# Side-chain changes in a minibinder against a chemotaxis protein

The target was a bacterial chemotaxis protein histidine kinase-like protein.

Target sequence: MAEEKQNSASGPQKPSMPASSPGQNGTILLVDDDHFLLDMYSMKFMQKGFAVEACQSTADALTVLRGGLKPAAILFDIVMPGDDGFSFLSRVKEEKLAEGAKTIALTNQSNDGDKVQAEKLGVDKYVVKASMIPSEVVTMTMEAIGKK

Starting binder sequence: QSVKKFKTFSEMKKWLREKADEVLPELRMEGNENFDVADLFLLTVDRLIEGTKLSKDDIAQLRQFQKDFQKKVDEIKAAKAQ

In silico complex, binder last:
Amino acid sequence: MAEEKQNSASGPQKPSMPASSPGQNGTILLVDDDHFLLDMYSMKFMQKGFAVEACQSTADALTVLRGGLKPAAILFDIVMPGDDGFSFLSRVKEEKLAEGAKTIALTNQSNDGDKVQAEKLGVDKYVVKASMIPSEVVTMTMEAIGKK
Amino acid sequence: QSVKKFKTFSEMKKWLREKADEVLPELRMEGNENFDVADLFLLTVDRLIEGTKLSKDDIAQLRQFQKDFQKKVDEIKAAKAQ
Repeated sequence: MAEEKQNSASGPQKPSMPASSPGQNGTILLVDDDHFLLDMYSMKFMQKGFAVEACQSTADALTVLRGGLKPAAILFDIVMPGDDGFSFLSRVKEEKLAEGAKTIALTNQSNDGDKVQAEKLGVDKYVVKASMIPSEVVTMTMEAIGKK
Repeated sequence: QSVKKFKTFSEMKKWLREKADEVLPELRMEGNENFDVADLFLLTVDRLIEGTKLSKDDIAQLRQFQKDFQKKVDEIKAAKAQ
């Protein structure tokens, strides 16, 4: 890390380095309260040459974006305890954060209301988590941002 | 960061089973030789045991679940090695 950071509640979080240099393909922002899913997707995206910023809440994600992060894609969980992924994305667009980023909404269960709201906010991909294995989600994300 | 909090042991077991069901197909994917996700899953169970007030019987169940999961991982590795 270029910065000194204190990891107070967890041990080291850094996934194993992939074969290619981190960040070569840009940065992925992950927003999900499920710490296992964050760690797993971080490892997968780093293996594909991305830098990864993983946030367990929308507040943390907004802080990172307001700090100047320009991700190639944002993968965000729609429903989190105490958080709303659509409200997060609405704020991102309102504040003109992450312009140009592909947006991938993840959900445990599809419903018509959420699909309508995703369309209104211009979400690039809407994914039911049970319908794709992690590697398929990564591949879909890479295709959306124009990487092979 | 923080371990996930569960209201009941039953909810924790359900969540762990769901995560195992996500991990195992990923490990089986053709061409995958990286099993770090399996190690990450086992570590996640360790952290839940350490970070949650559990009975001895509950801990034993989670330790058995880890053994069963490791056995499946070993079978996948063996199948890939032929």

Every structure and binding effect described here was predicted by computer rather than measured.

## Asn34 to Asp

The first mutant changed binder Asn34 to Asp, and predicted binding was enhanced. From its loop, the asparagine had only grazed target Gln47, whereas the aspartate formed a hydrogen bond with it. A carboxylate is a good acceptor for a glutamine amide, which may explain the gain. The change was kept.

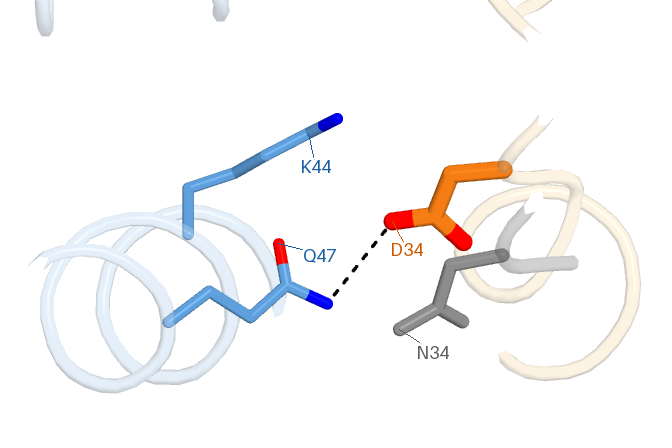
Binder Asn34 to Asp, with the old side chain in gray, the new one in orange, and target Lys44 and Gln47 in blue. Here and below, any dashes link polar atoms that lie close in one sampled model; the description keeps to bonds found in a majority of the models.

## Val37 to Ala

After Val37 to Ala, the binder was predicted to bind more loosely than the best design so far. The valine, in helix 2, had rested against target Met40 and Met43; alanine only brushed target Phe36 and Met40, probably leaving this greasy patch underfilled. The binder also shifted, losing contacts with target Asp33 and Asp34. Valine stayed.

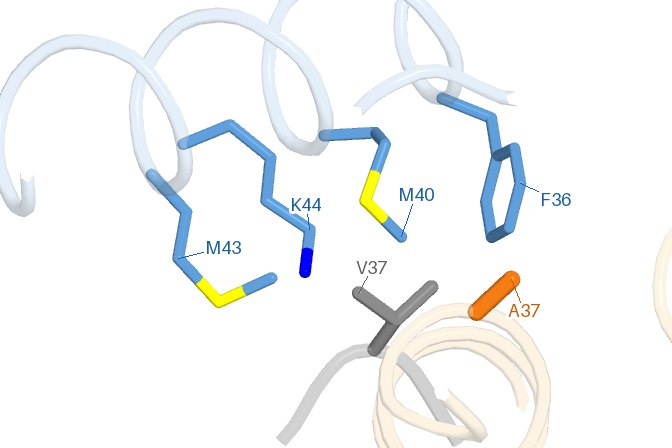
Binder Val37 to Ala, with target Phe36, Met40, Met43 and Lys44.

## Gln1 to His

Modelled binding after Gln1 to His moved neither up nor down. The binder's terminal glutamine had no steady partner, while histidine lay against target Leu38, Asp39 and Ala54 and hydrogen-bonded to that aspartate. Nearby binder backbone also bonded to target Gln56 and His35. The contacts did not explain why this brought no benefit, and the change was dropped.

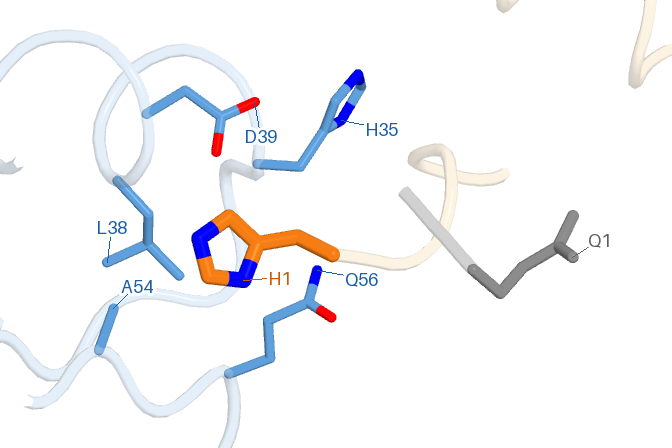
Binder Gln1 to His, the old binder overlaid on the new pose, with target His35, Leu38, Asp39, Ala54 and Gln56.

## Trp15 to His and Glu22 to Asp

This mutant combined Trp15 to His and Glu22 to Asp in binder helix 1. Its predicted hold on the target was far looser, and it could not be placed reliably. The tryptophan had covered target Asp34 and Phe36 and hydrogen-bonded to the former; the glutamate had only skimmed target Leu37 and Pro134. Losing the large ring was a plausible cause, but neither change was tested alone. Both were discarded.

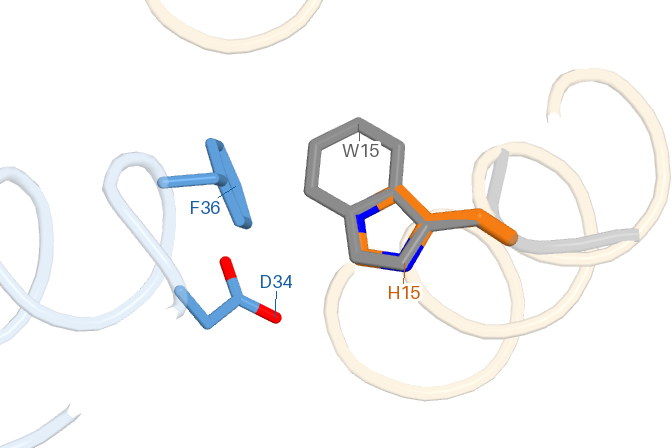
Binder Trp15 to His, the mutant overlaid on the earlier pose, with target Asp34 and Phe36.

## Glu26 to Trp

Binder Glu26 was changed to Trp, and computed binding was enhanced. The glutamate, in helix 1, had made a salt bridge with target Lys44 and hydrogen bonds with target Ser135. Tryptophan instead settled against target Met40 and Pro134 and hydrogen-bonded to the backbone of target Lys129. An indole probably suited this spot because it can cover nonpolar surface while donating a hydrogen bond.

The binder shifted as well. Its Asp34 took over the salt bridge with target Lys44, while its Lys4 and Trp15 let go of target Asp33 and Asp34, respectively. This became the best design so far.

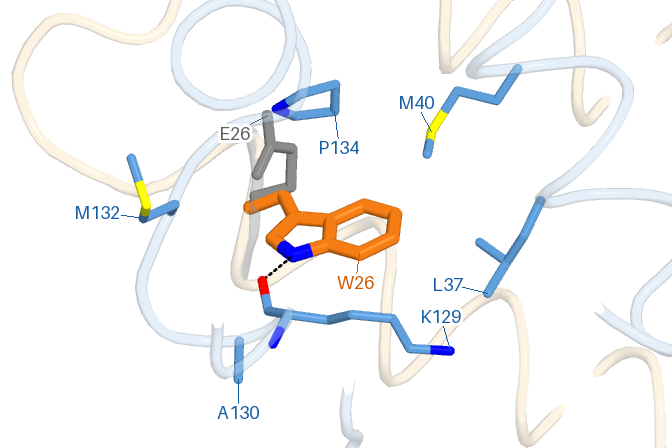
Binder Glu26 to Trp, the old binder overlaid on the new pose, with target Leu37, Met40, Lys129, Ala130, Met132 and Pro134.

## Lys19 to Glu

After Lys19 to Glu, the binder was expected to bind far more loosely, and no dependable complex emerged. The lysine, in helix 1, had lain across target Phe36 and formed a salt bridge with target Asp34. Reversing its charge presumably turned that attraction into repulsion. Lysine was retained.

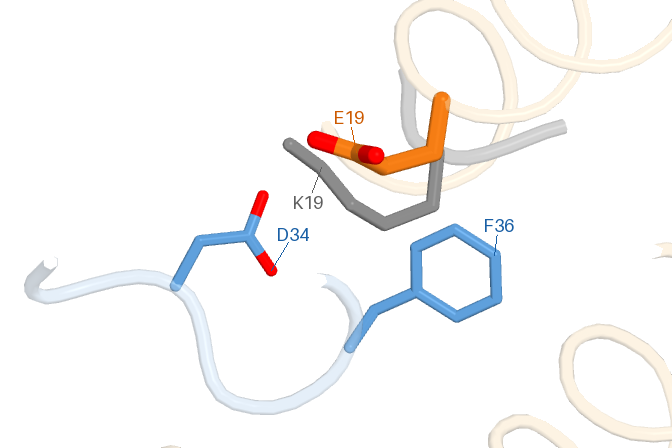
Binder Lys19 to Glu, with target Asp34 and Phe36.

## Val37 to Trp

With binder Val37 changed to Trp, modelled binding fell far below that of the best design so far. The ring kept valine's contact with target Met40 and reached target Ile133 and Pro134. However, binder Trp26 lost that same proline, and binder Asp34 lost a hydrogen bond to target Ser135. The added bulk seemed to displace useful neighbors, and the change was rejected.

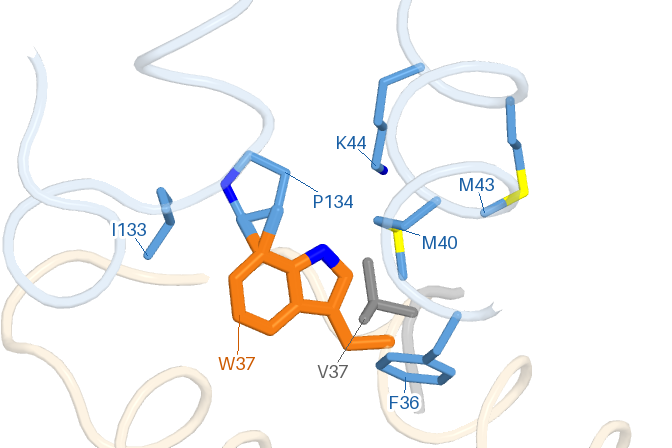
Binder Val37 to Trp, with target Phe36, Met40, Met43, Lys44, Ile133 and Pro134.

## Leu40 to Glu

The next change was Leu40 to Glu, in binder helix 2. The predicted grip was far looser, with no trustworthy bound arrangement. Leucine had nestled among target Phe36, Asp39, Met40 and Met43. A glutamate there would probably bury its charge against nonpolar side chains, next to another acid. Leucine stayed.

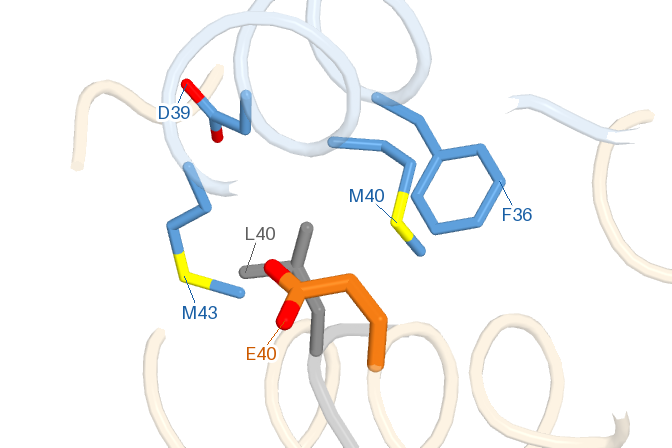
Binder Leu40 to Glu, with target Phe36, Asp39, Met40 and Met43.

## Asp36 to Asn

This mutant changed binder Asp36 to Asn; predicted binding was greatly diminished. In the best design so far, this helix 2 aspartate leaned on target Met43, formed a salt bridge with target Lys44 and hydrogen-bonded to target Gln47. Asparagine hardly reached any of them. Since the side chains are nearly the same size, the lost charge was the likely cause. Aspartate was retained.

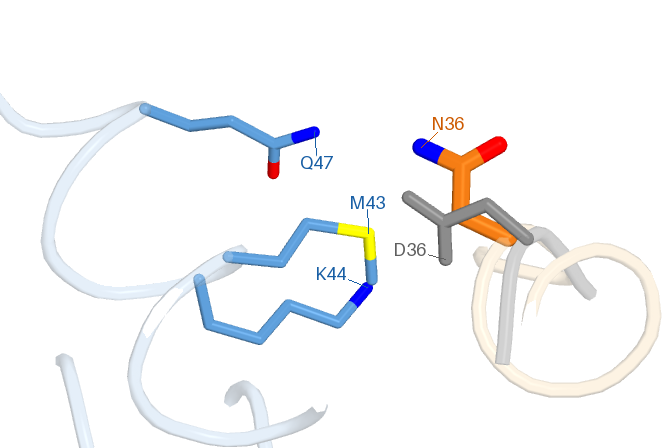
Binder Asp36 to Asn, with target Met43, Lys44 and Gln47.

## Leu40 to Pro

After Leu40 to Pro, the binder was predicted to bind much more loosely. Proline still met target Met40 and Met43 but gave up leucine's contacts with target Phe36 and Asp39. Besides having less reach, proline lacks a backbone amide hydrogen and may have distorted helix 2. It was not kept.

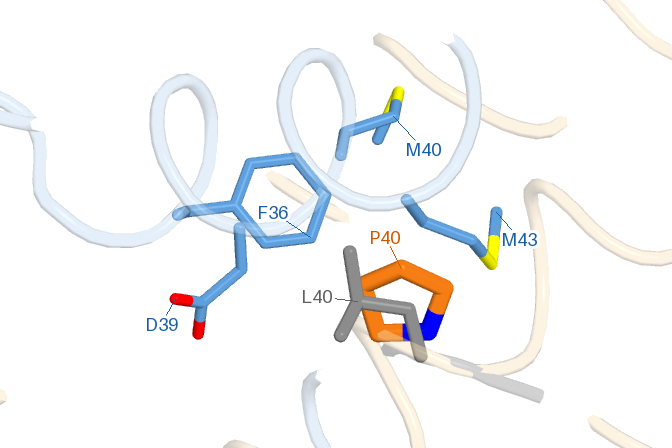
Binder Leu40 to Pro, the old binder overlaid on the new pose, with target Phe36, Asp39, Met40 and Met43.

## Met29 to Tyr

Computed binding after Met29 to Tyr stayed about level with the best design so far. Either side chain in this binder loop rested on target Ile133, and tyrosine also reached target Glu136. Meanwhile, binder Asp34 lost a hydrogen bond to target Ser135, so gain and loss may have cancelled. Methionine remained.

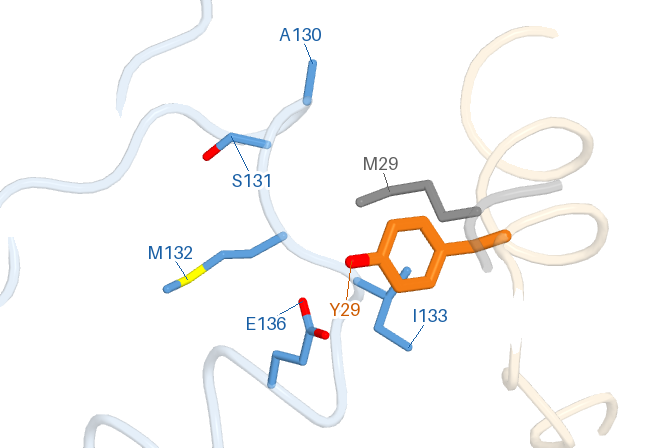
Binder Met29 to Tyr, with target Ala130, Ser131, Met132, Ile133 and Glu136.

## Leu40 to Phe and Thr44 to Arg

Leu40 to Phe and Thr44 to Arg came together in binder helix 2. The modelled hold was far looser. Phenylalanine kept leucine's partners, and where threonine had grazed target Phe36, arginine hydrogen-bonded to target His35 and paired with target Asp39. Yet binder Met29 left target Ile133, and binder Asp36 left target Met43 and Gln47. The larger residues may have pried the neighboring interface apart, though their effects could not be separated. Neither was kept.

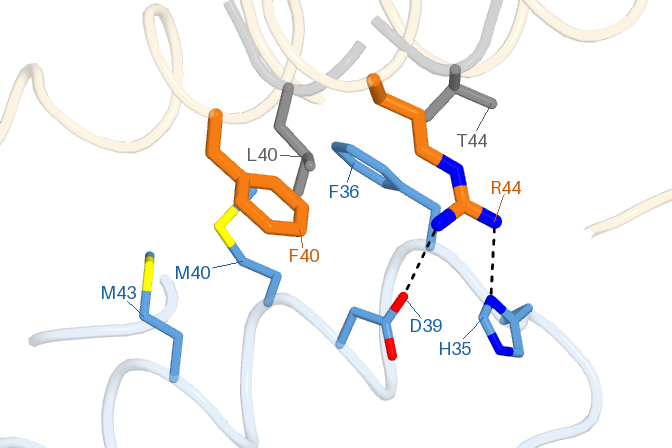
Binder Leu40 to Phe and Thr44 to Arg, with target His35, Phe36, Asp39, Met40 and Met43.

## Val37 to Pro

Binder Val37 was changed to Pro, and predicted binding was diminished. Valine's contact with target Met40 gave way to glancing contacts with target Phe36, Met43 and Lys44, and binder Asn32 came away from target Ile133. Proline probably fitted the site less well and may have strained the helix. Valine again stayed.

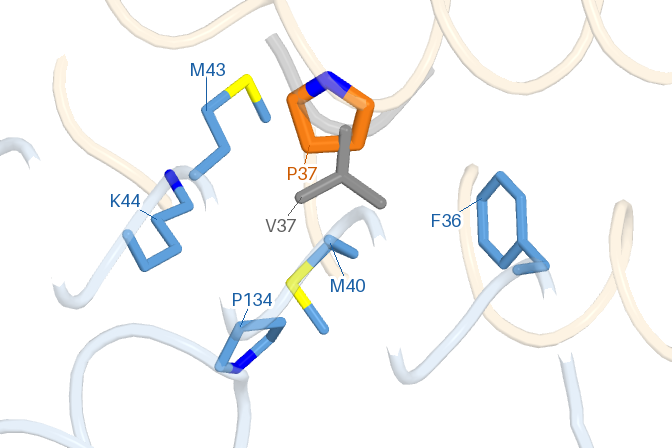
Binder Val37 to Pro, with target Phe36, Met40, Met43, Lys44 and Pro134.

## Asp34 to Phe and Leu40 to Ser

After Asp34 to Phe and Leu40 to Ser, the binder was expected to bind far more loosely, and its placement was uncertain. Phenylalanine could not reproduce the loop aspartate's salt bridge with target Lys44 or its side-chain hydrogen bonding to target Ser135. Serine was probably too small and polar to replace leucine against target Phe36, Met40 and Met43. Either loss could have been responsible, and both changes were discarded.

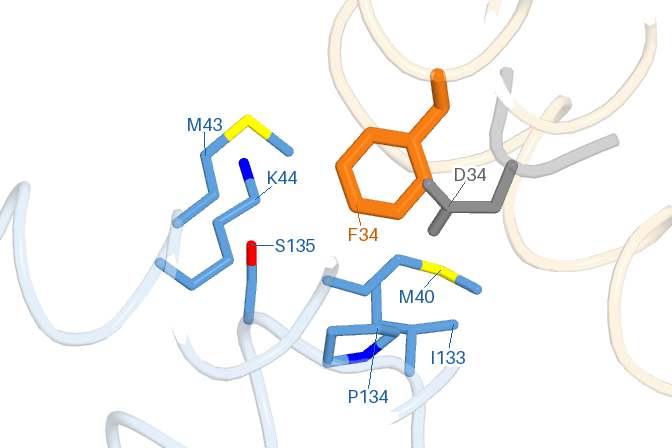
Binder Asp34 to Phe, with target Met40, Met43, Lys44, Ile133, Pro134 and Ser135.

## Lys4 to Gln and Phe41 to Leu

With binder Lys4 changed to Gln and Phe41 to Leu, modelled binding moved upward. The loop lysine no longer had a steady partner, whereas glutamine lay against target His35 and hydrogen-bonded to its backbone. In helix 2, leucine touched target Phe36 as phenylalanine had. Binder Trp15 also regained its packing and hydrogen bond with target Asp34. This edge of the interface seemed to fit better, but neither change could be credited alone. Both were carried forward.

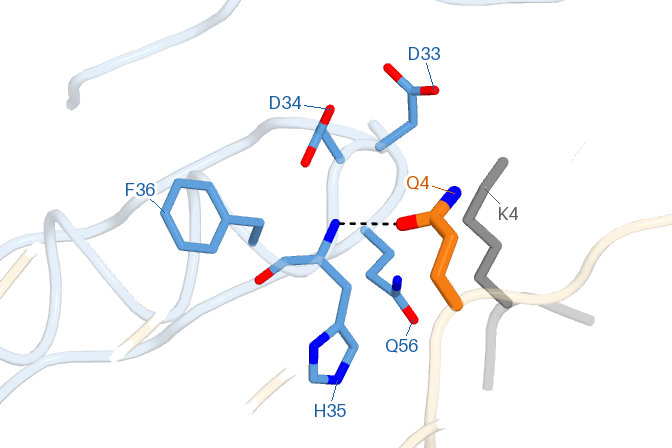
Binder Lys4 to Gln, with target Asp33, Asp34, His35, Phe36 and Gln56.

## Glu22 to Leu

The change here was Glu22 to Leu, in binder helix 1. The predicted hold on the target was tighter. Glutamate had only brushed target Leu37, while leucine sat against target Ala130. A nonpolar side chain probably covered this surface more readily than a carboxylate, which is costly to strip of water. The mutant became the best design so far.

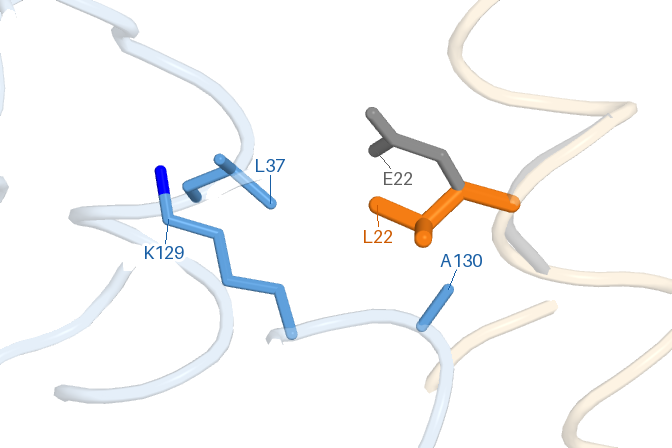
Binder Glu22 to Leu, the old binder overlaid on the new pose, with target Leu37, Lys129 and Ala130.

## Leu22 to Ala and Leu41 to Ile

This mutant changed binder Leu22 to Ala and Leu41 to Ile; computed binding was diminished. Alanine lost the contact with target Ala130, and binder Trp26 lost its hydrogen bond to the backbone of target Lys129. Isoleucine still met target Phe36. The contacts pointed toward the shortened residue 22, although an effect of isoleucine could not be excluded. Both leucines stayed.

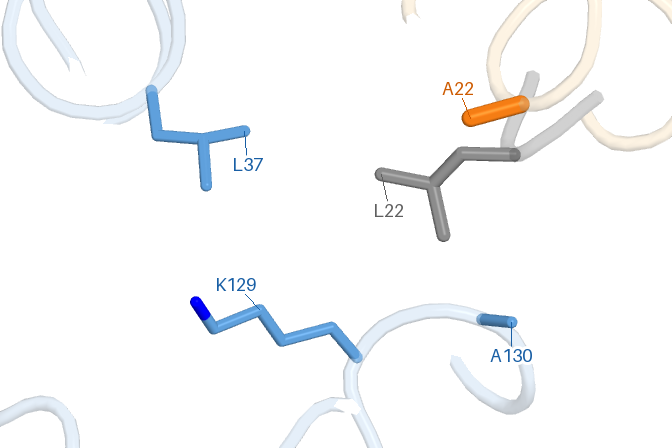
Binder Leu22 to Ala, with target Leu37, Lys129 and Ala130.

## The final design and what the target wants

The best design overall carried Asn34 to Asp, Glu26 to Trp, Lys4 to Gln, Phe41 to Leu and Glu22 to Leu. It was predicted to bind far better than the start, with a confidently modelled interface.

Final binder sequence: QSVQKFKTFSEMKKWLREKADLVLPWLRMEGNEDFDVADLLLLTVDRLIEGTKLSKDDIAQLRQFQKDFQKKVDEIKAAKAQ

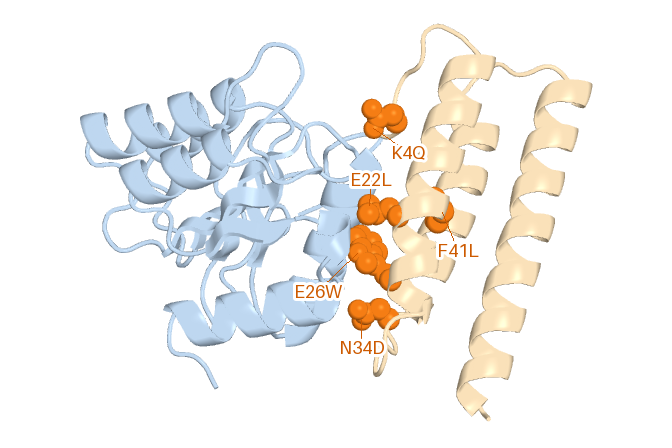
The final complex, with the target in pale blue, the binder in pale orange and side chains that differ from the start as orange spheres.

The predictions favored a closely fitted nonpolar center over target Phe36 and Met40, supplied by binder Val23, Val37, Leu40 and Leu41. Medium, branched side chains suited it: valine outperformed alanine, tryptophan and proline at position 37, and every mutant that replaced Leu40 fared far worse. Beside this center, they favored binder Trp26, covering target Met40 and Pro134 while bonding to target backbone, and binder Leu22 against target Ala130.

Around the rim, the predictions favored complementary charges: binder Asp34 and Asp36 toward target Lys44, and binder Lys19 toward target Asp34. Binder Trp15 and Gln4 added packing and hydrogen bonds at target Asp34 and His35, respectively, although each was changed only in a pair. Binder positions 1 and 29 tolerated the substitutions tried.

The predictions argued against removing or reversing those rim charges, burying an acid in the center, putting proline into helix 2, and underfilling or overfilling the methionine patch. New contacts alone did not ensure better predicted binding, so each change had to be judged by its effect on the rest of the interface too.